Q: The target is an N-acetyltransferase domain-containing protein, and the binder is a 75-residue minibinder.

Target sequence: MSIQLATSNDLEWVNNHYESIGFVPSDLTRDTVAIITYNNEYAGVGRLVQIDENTIEMGGIFILPKFRGLQLAGELVSFLVQTAKKLQILNVYCLPFEELENFYKKYGYTEVDTTKEVVHPIILKKYNWCLENYDKHVLLFKL

Starting binder sequence: PRWKRRYALAREAAEPYVREFRRRVEASDADELPLYFSFTVRDDDGDEFFVIASLTWKRGEPIELEFFGPGPSRG

Folding the sequences together gives this model.
């Protein structure tokens, strides 16, 4: 098992999978993309999306079904959290489904109270859209 | 691929926003301008998808359009 930053050679695989789950494609000029490999196969992907100079969203965490149950999502999230810390970005958000609350809290995320804290407009628009369009409740988390 | 077509449709739908933003930049004394917006697009299959976008400009630099999605349809 290994985790590496994606290069241009990896983007077709990455974006084909993001398409299959309905996500906007990644652009390596804006996005930091991490790929996890298991038994010499691409097994999963996740990303940090640079929103502005002070704001990143961690998202796009996707483990291929055949590699589930191997704790690979945790390895990806840990890698991306450490990468975000190296970037020294002031605001790092994620938008997990509620059932993943304890999972993301392990990596330092806490819930944002939008009545007490100003949230980047892009993050807030995404959060409100998720609340309106998913059957499951979505949390707004910040490192 | 479906995402390339969806991206092209999103850029097309954003064009009125780009035109208005360029006009604001030309009229502005500011050193930078951000605009954050969102819209729904219908793809060729009749499915709707949601797009979040920014138009940003800093003096001396080109206008940038960027897309940020939660993703298109739910299923």
């Amino acid at each position: 098992m290994s985790i590496q930053l994606a290069t241009s050679n990896d983007l077709e695989w990455v974006n084909n999978h993001y398409e299959s789950i309905g996500f906007v494609p990644s652009d390596l000029t804006r996005d930091t993309v991490a790929i996890i490999t298991y038994n010499n196969e691409y097994a999963g992907v996740g990303r940090l999306v640079q929103i502005d100079e002070n704001t990143i969203e961690m998202g796009g965490i996707f483990i291929l079904p055949k590699f589930r149950g191997l704790q690979l999502a945790g390895e990806l999230v840990s890698f991306l959290v450490q990468t975000a810390k190296k970037l020294q970005i002031l605001n790092v958000y994620c938008l997990p489904f509620e059932e993943l609350e304890n999972f993301y809290k392990k990596y330092g995320y806490t819930e944002v109270d939008t009545t007490k804290e100003v949230v980047h407009p892009i993050i807030l628009k995404k959060y409100n859209w998720c609340l309106e369009n998913y059957d499951k409740h979505v949390l707004l988390f910040k490192l | 691929p479906r995402w390339k077509r969806r991206y092209a449709l999103a850029r097309e739908a954003a064009e009125p926003y780009v035109r208005e933003f360029r006009r604001r930049v030309e009229a502005s004394d500011a050193d930078e301008l951000p605009l954050y917006f969102s819209f729904t697009v219908r793809d060729d299959d009749g499915d709707e998808f949601f797009v979040i976008a920014s138009l940003t400009w800093k003096r001396g630099e080109p206008i940038e359009l960027e897309f940020f999605g939660p993703g298109p349809s739910r299923g």

Where do they meet?

A: The binder's strands and a loop lie against a helical stretch of the target bearing Ile122, Lys125, Lys126 and Trp129, and also reach target Arg30, Val49 and Ile51. The binder's helix meets the target around Glu19. All structures and outcomes described here are computed predictions, with no binding measurements behind them. Each variant is compared with the reference, meaning the best design so far.

Q: What does p.Ser54Asp do, in the binder's second strand?

A: It is predicted to bind worse than the start. Ser54 only grazes target Ile122, and the variant cannot be placed reliably on the target. A carboxylate may be costly to hold beside that nonpolar side chain.

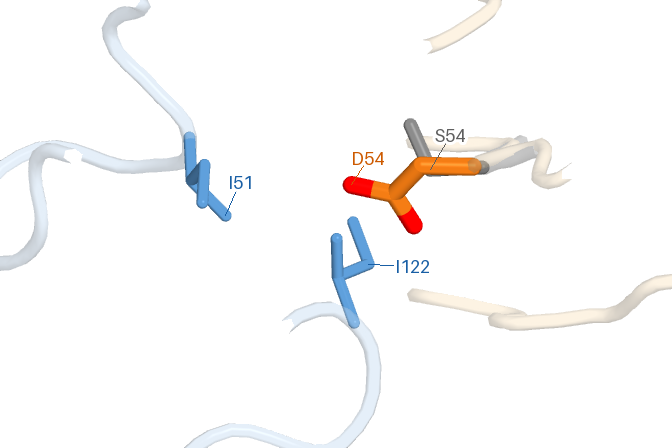
Close-up of p.Ser54Asp laid onto the reference pose, with the old side chain gray, the new one orange, and target Ile51 and Ile122 blue. In every panel, a dashed line is a polar contact in that particular model; the text goes by what most predictions agree on, which may be fewer bonds.

Q: And p.Pro72Ser, in the binder's C-terminal loop?

A: This variant is also predicted to bind worse. Pro72 brushes target Gly22 and Phe23, while the serine version has no dependable pose. With so little contact to lose, proline may matter more for restricting the loop's backbone.

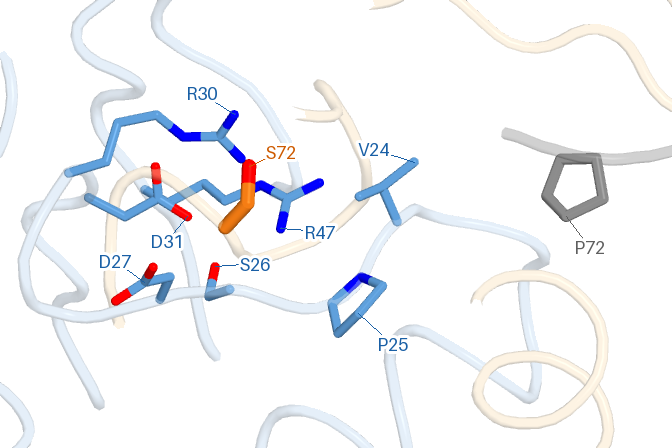
The p.Pro72Ser substitution on the reference pose, with target residues including Val24, Pro25, Arg30 and Arg47.

Q: What about p.Thr40Asp + p.Phe67Leu + p.Gly71Ala?

A: Together they are predicted to bind worse, with the placement left uncertain. In the reference, first-strand Thr40 has no steady partner, third-strand Phe67 hydrogen-bonds through its backbone to target Arg30, and loop residue Gly71 skims target Gly22, Phe23 and Trp129. The loss cannot be assigned to any one substitution.

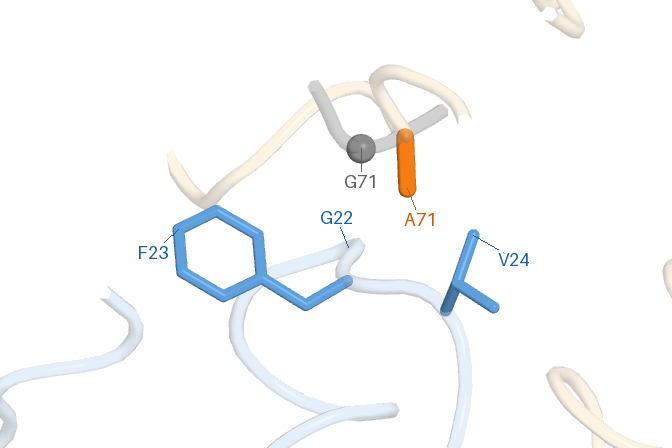
The p.Gly71Ala substitution on the reference pose, beside target Gly22, Phe23 and Val24.

Q: How does p.Pro70Val fare, in that same loop?

A: The prediction is that it binds worse. Pro70 rests against target Trp129, and no clear arrangement emerges with valine. Proline rings sit well on aromatic faces and constrain the backbone, so valine's hydrophobicity alone is probably an incomplete replacement.

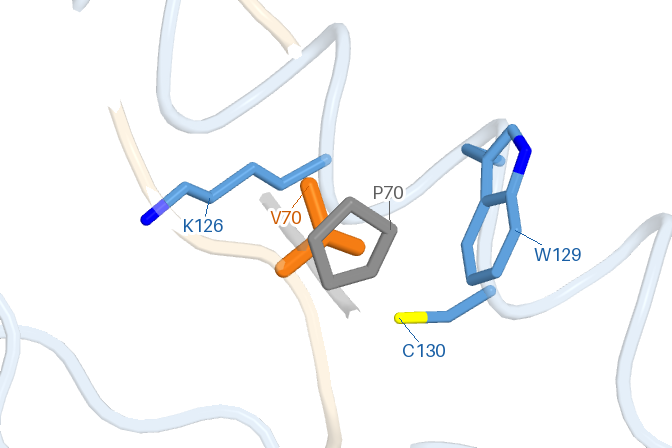
The p.Pro70Val substitution with target Lys126, Trp129 and Cys130.

Q: What happens with p.Phe68Ala, in the third strand?

A: It is predicted to bind worse. Phe68 nestles among target Arg30, Val49, Ile51 and Ile122, whereas the variant has no trustworthy pose. Alanine's methyl group is likely too small to cover this largely hydrophobic patch.

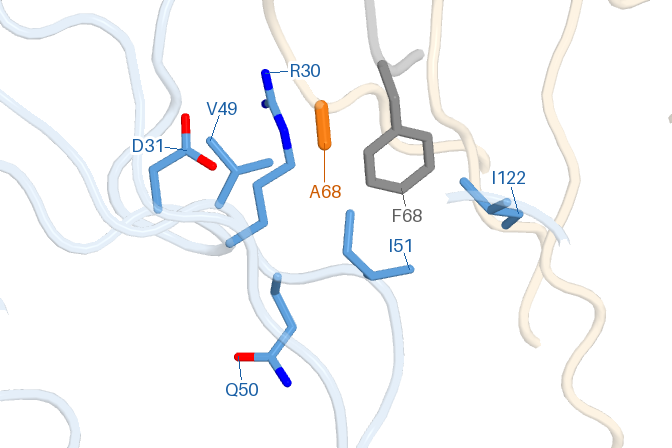
The p.Phe68Ala substitution among target residues including Arg30, Val49, Ile51 and Ile122.

Q: And p.Pro1Asn + p.Ile52Tyr + p.Phe68Val?

A: That combination is predicted to bind worse, and its position on the target is unresolved. Pro1, at the binder's N terminus, has no lasting contact, but second-strand Ile52 lies against target Lys125 and Lys126. Tyrosine might crowd those lysines, or valine might underfill the space Phe68 occupies; the effects cannot be separated.

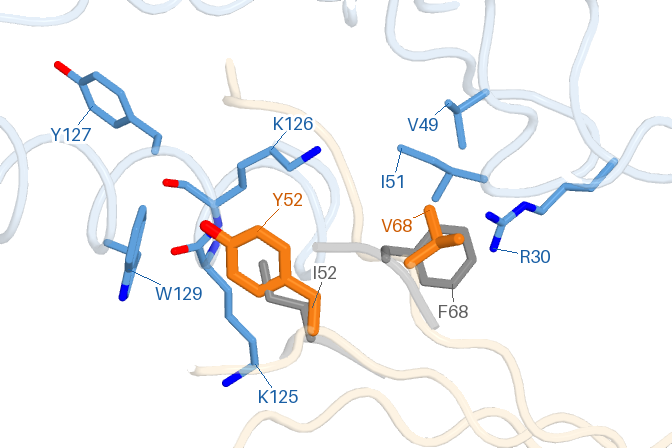
The p.Ile52Tyr + p.Phe68Val substitutions on the reference pose, with target residues including Val49, Ile51, Lys125 and Lys126.

Q: What does p.Phe67Lys do on its own?

A: With lysine there, the design is predicted to bind worse, so the start remains the reference. The variant cannot be positioned with confidence. Phe67 bonds to target Arg30 through backbone atoms that lysine also has, so the contacts do not explain the result.

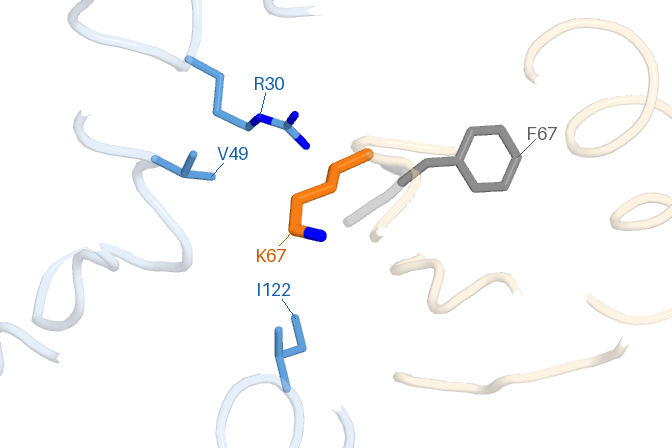
The p.Phe67Lys substitution on the reference pose, with target Arg30, Val49 and Ile122.

Q: How about p.Phe50His, in the second strand?

A: It is predicted to bind far better and becomes the reference. Both rings lie against target Trp129, so the partner is unchanged. Histidine's smaller, more polar ring may fit beside the indole more comfortably, although the contacts alone do not account for so large a gain.

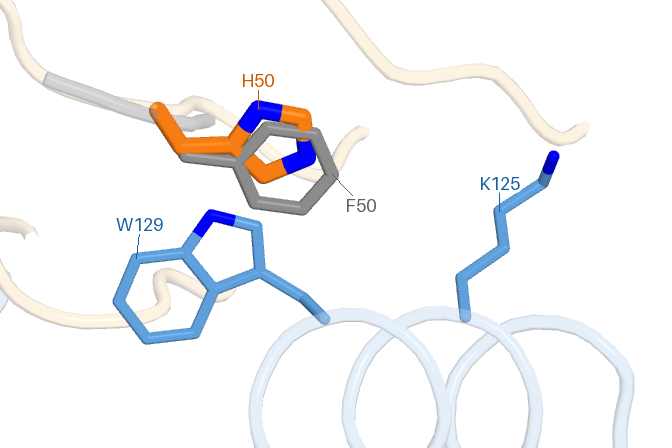
The p.Phe50His substitution beside target Lys125 and Trp129.

Q: With His50 carried forward, what does p.Arg74Asp do near the binder's C terminus?

A: This one is predicted to bind far worse. Arg74 has only a glancing contact with target Tyr134, yet the aspartate variant has no reliable placement. Reversing the charge may disturb how the loop settles, but that faint contact offers little explanation.

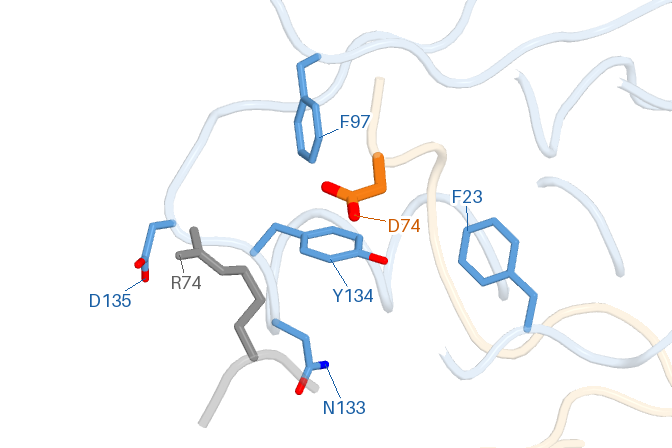
The p.Arg74Asp substitution on the reference pose, with target residues including Phe23, Phe97, Tyr134 and Asp135.

Q: And p.Arg2Asp, in the binder's helix?

A: It too is predicted to bind far worse. Arg2 leans on target Glu19 and forms a backbone hydrogen bond to it; with aspartate, the pose becomes uncertain. Repulsion between neighbouring carboxylates is a plausible cause.

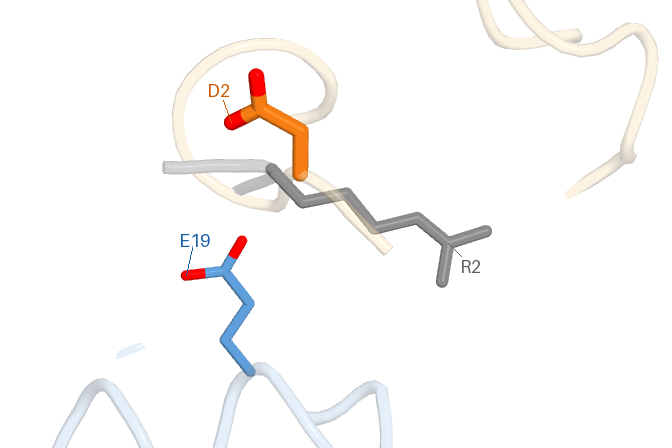
The p.Arg2Asp substitution on the reference pose, next to target Glu19.

Q: What is the outcome of p.Ile52Lys?

A: The variant is predicted to bind much worse and finds no convincing pose. In the reference, Ile52 fits against target Ile122, Lys125 and Lys126. Isoleucine can use the hydrocarbon stems of those lysines, whereas another lysine probably brings an unwelcome positive charge.

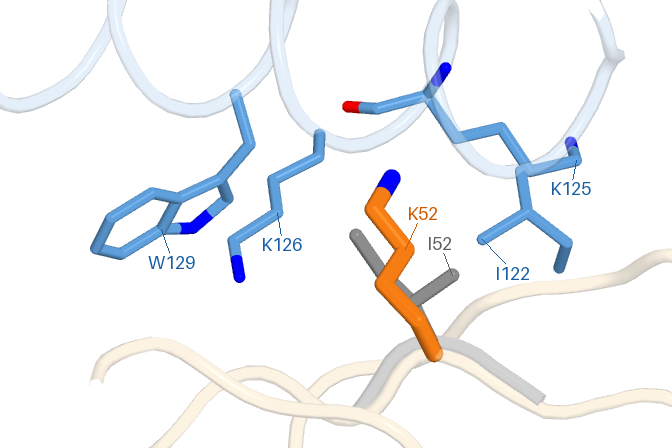
The p.Ile52Lys substitution on the reference pose, with target Ile122, Lys125, Lys126 and Trp129.

Q: What about p.His50Trp?

A: With tryptophan, the design is predicted to bind far worse. His50 sits against target Trp129, and the variant's contacts cannot be read reliably. Since histidine also outranks phenylalanine, the position seems to suit a compact, polar ring more than extra aromatic surface.

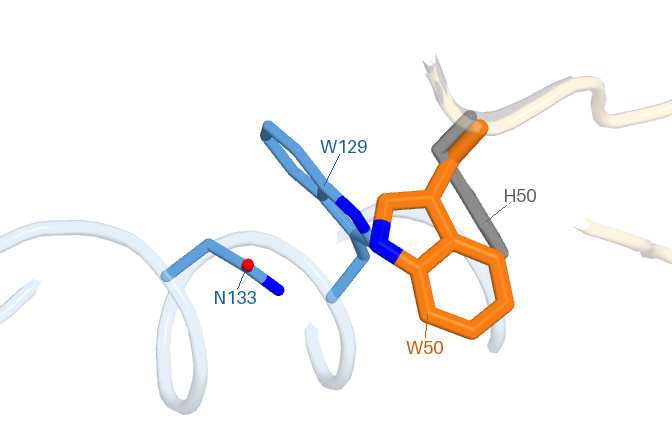
The p.His50Trp substitution on the reference pose, beside target Trp129 and Asn133.

Q: How does p.Glu32Arg + p.Ser38Asp + p.Glu66Leu compare?

A: It is predicted to bind far better, and all three substitutions enter the reference. In the first strand, Glu32 has no steady partner, while Arg32 forms a salt bridge with target Glu53. Ser38 scarcely reaches target Lys125, while Asp38 lies against it and pairs with its charge. In the third strand, Leu66 packs against target Arg30, which Glu66 only brushes.

Elsewhere, binder Arg2 stops packing against target Glu19, and target Arg30 loses its bond to the Phe67 backbone and its packing with Phe68. The new charge pairs and packing apparently outweigh those losses, though no single substitution can take the credit.

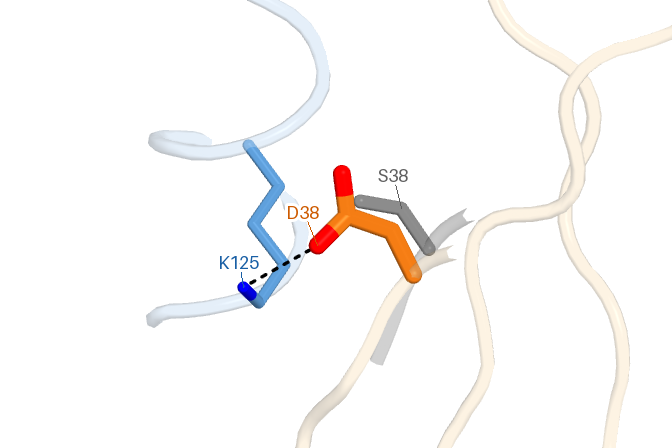
The p.Ser38Asp substitution beside target Lys125.

Q: From that reference, what does p.Phe37Ile do in the first strand?

A: It is predicted to bind worse. Either side chain merely skims target Lys125, and the variant even adds packing of binder Phe68 with target Val49 and binder Pro72 with target Val138. The contacts leave the decline unexplained.

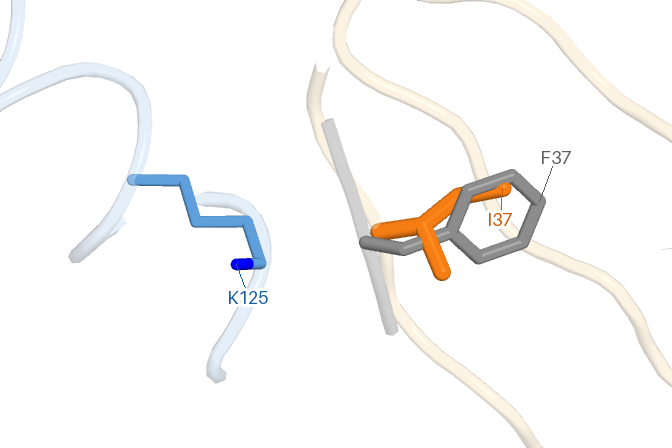
The p.Phe37Ile substitution near target Lys125.

Q: And p.Glu26Arg, in the binder's helix?

A: Predicted binding is about the same, and the substitution is not kept. Neither residue has a lasting contact with the target, which fits the indifference to charge. Binder Phe68 again picks up target Val49, without evident benefit.

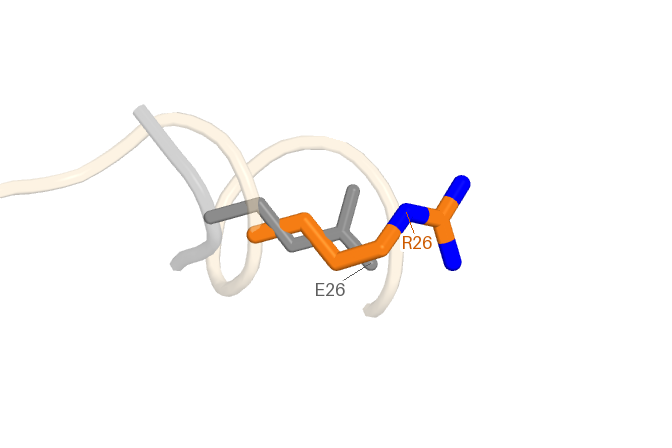
The p.Glu26Arg substitution, with no target residue close enough to be drawn.

Q: What comes of p.Phe37Asp + p.Leu66His + p.Arg74Val?

A: The set is predicted to bind worse. Asp37, like phenylalanine, hardly meets target Lys125, and His66 keeps leucine's contact with target Arg30. Val74 packs against target Ile61, whereas Arg74 in this reference grazes target Ile21. Binder Phe68 also gains target Val49. Losing Phe37 could contribute, given the isoleucine result, but this variant does not isolate a cause.

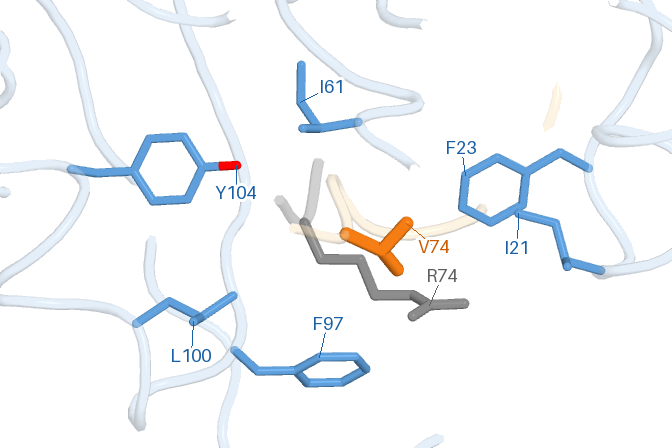
The p.Arg74Val substitution among target residues including Ile21, Phe23, Ile61 and Tyr104.

Q: And p.Trp3Ile + p.Tyr36Leu + p.His50Tyr?

A: This variant is predicted to bind far worse, with no credible placement. It alters several packing sites at once: helix residue Trp3 against target Glu19, Val24 and Pro25; first-strand Tyr36 against target His120, Pro121 and Ile122; and His50 against target Trp129. Removing the first two rings or enlarging the third could each be costly.

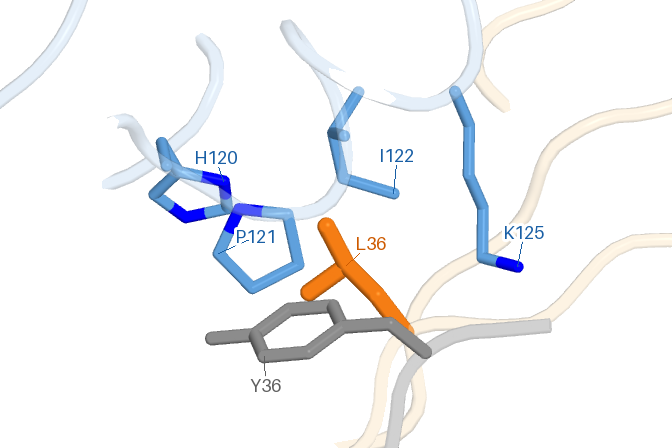
The p.Tyr36Leu substitution on the reference pose, with target His120, Pro121, Ile122 and Lys125.

Q: What does p.Tyr36Ile do alone?

A: It is predicted to bind far worse. Ile36 retains target Pro121 and Ile122 and adds target Lys125, but loses target His120. Binder Phe67 and Phe68 regain their contacts with target Arg30, which does not compensate. Tyrosine's long, flat ring probably spans this surface in a way that a short, branched side chain cannot.

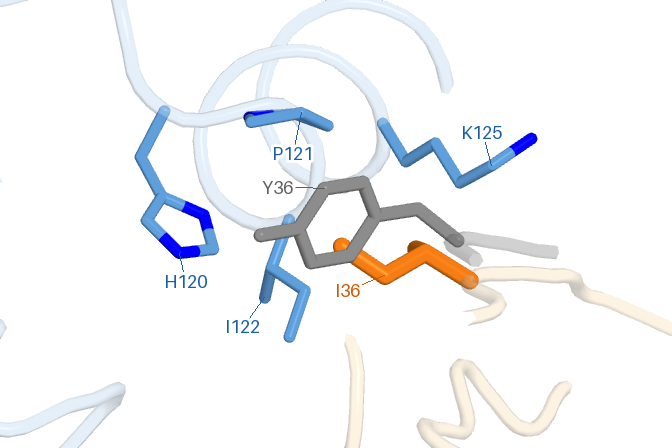
The p.Tyr36Ile substitution with target His120, Pro121, Ile122 and Lys125.

Q: How about p.Gly71Glu, in the C-terminal loop?

A: It is predicted to bind better and becomes the reference. Gly71 only lightly touches target Trp129 and Tyr134, whereas Glu71 lies against target Phe23 and forms a salt bridge with target Arg47. Binder Ser73 gains a backbone-to-backbone hydrogen bond with target Gly60, the Phe67 backbone bonds to target Arg30 again, and Phe68 packs against target Val49. The charge pair may help seat the whole loop.

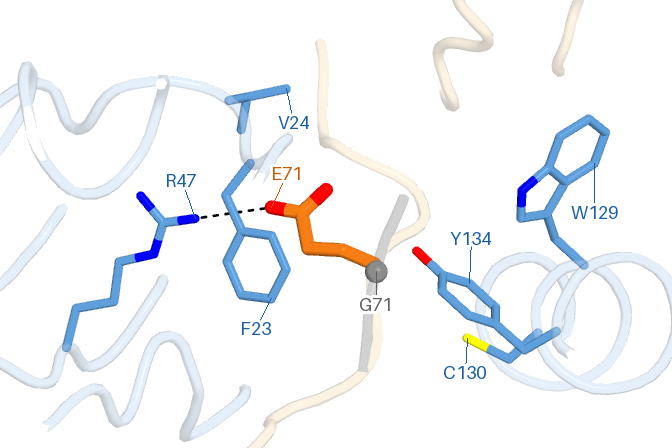
The p.Gly71Glu substitution with target residues including Phe23, Arg47, Trp129 and Tyr134.

Q: Which design ranks highest overall?

A: The one carrying p.Glu32Arg + p.Ser38Asp + p.Phe50His + p.Glu66Leu + p.Gly71Glu. It is predicted to bind far better than the start, and its interface is modelled with confidence.

Final binder sequence: PRWKRRYALAREAAEPYVREFRRRVEASDADRLPLYFDFTVRDDDGDEFHVIASLTWKRGEPIELLFFGPEPSRG

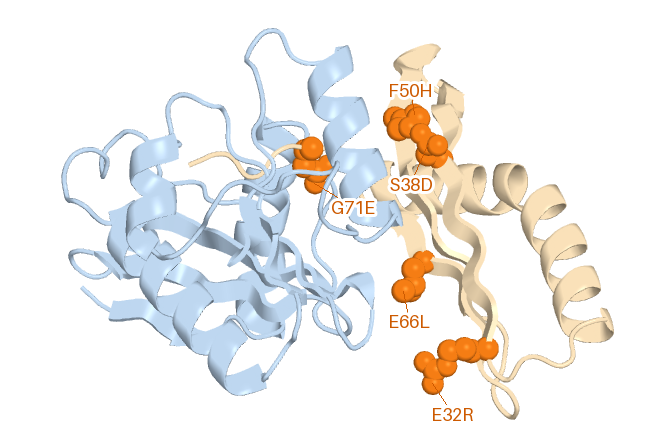
The whole final complex, with the target pale blue, the binder pale orange, and side chains that differ from the start as orange spheres.

Q: So what does this target want from a binder?

A: Along the target's helical stretch, the predictions favor closely matched shapes: tyrosine at binder position 36 reaching target His120, a compact histidine at 50 and proline at 70 against target Trp129, and nonpolar isoleucine at 52 beside the target's lysines. A large hydrophobic ring at 68 covers target Val49, Ile51 and Ile122.

Around that packing, they favor complementary charges, with binder Glu71 facing target Arg47, binder Arg32 facing target Glu53, and binder Asp38 facing target Lys125. The latter two are supported only as a group with Leu66, which rests on target Arg30. In the final model, binder Trp3 also covers target Glu19, Val24 and Pro25, while the binder's tail lays Pro72 against target Phe97, Cys130 and Tyr134, hydrogen-bonds Ser73 to the target's backbone, and rests Arg74 on target Ile21, Phe23 and Phe62.

The predictions disfavor aspartate at binder positions 2, 54 and 74, lysine at 52 and 67, larger rings at 50, smaller aliphatic replacements for the rings at 36, 37 and 68, and the tested replacements of the prolines at 70 and 72.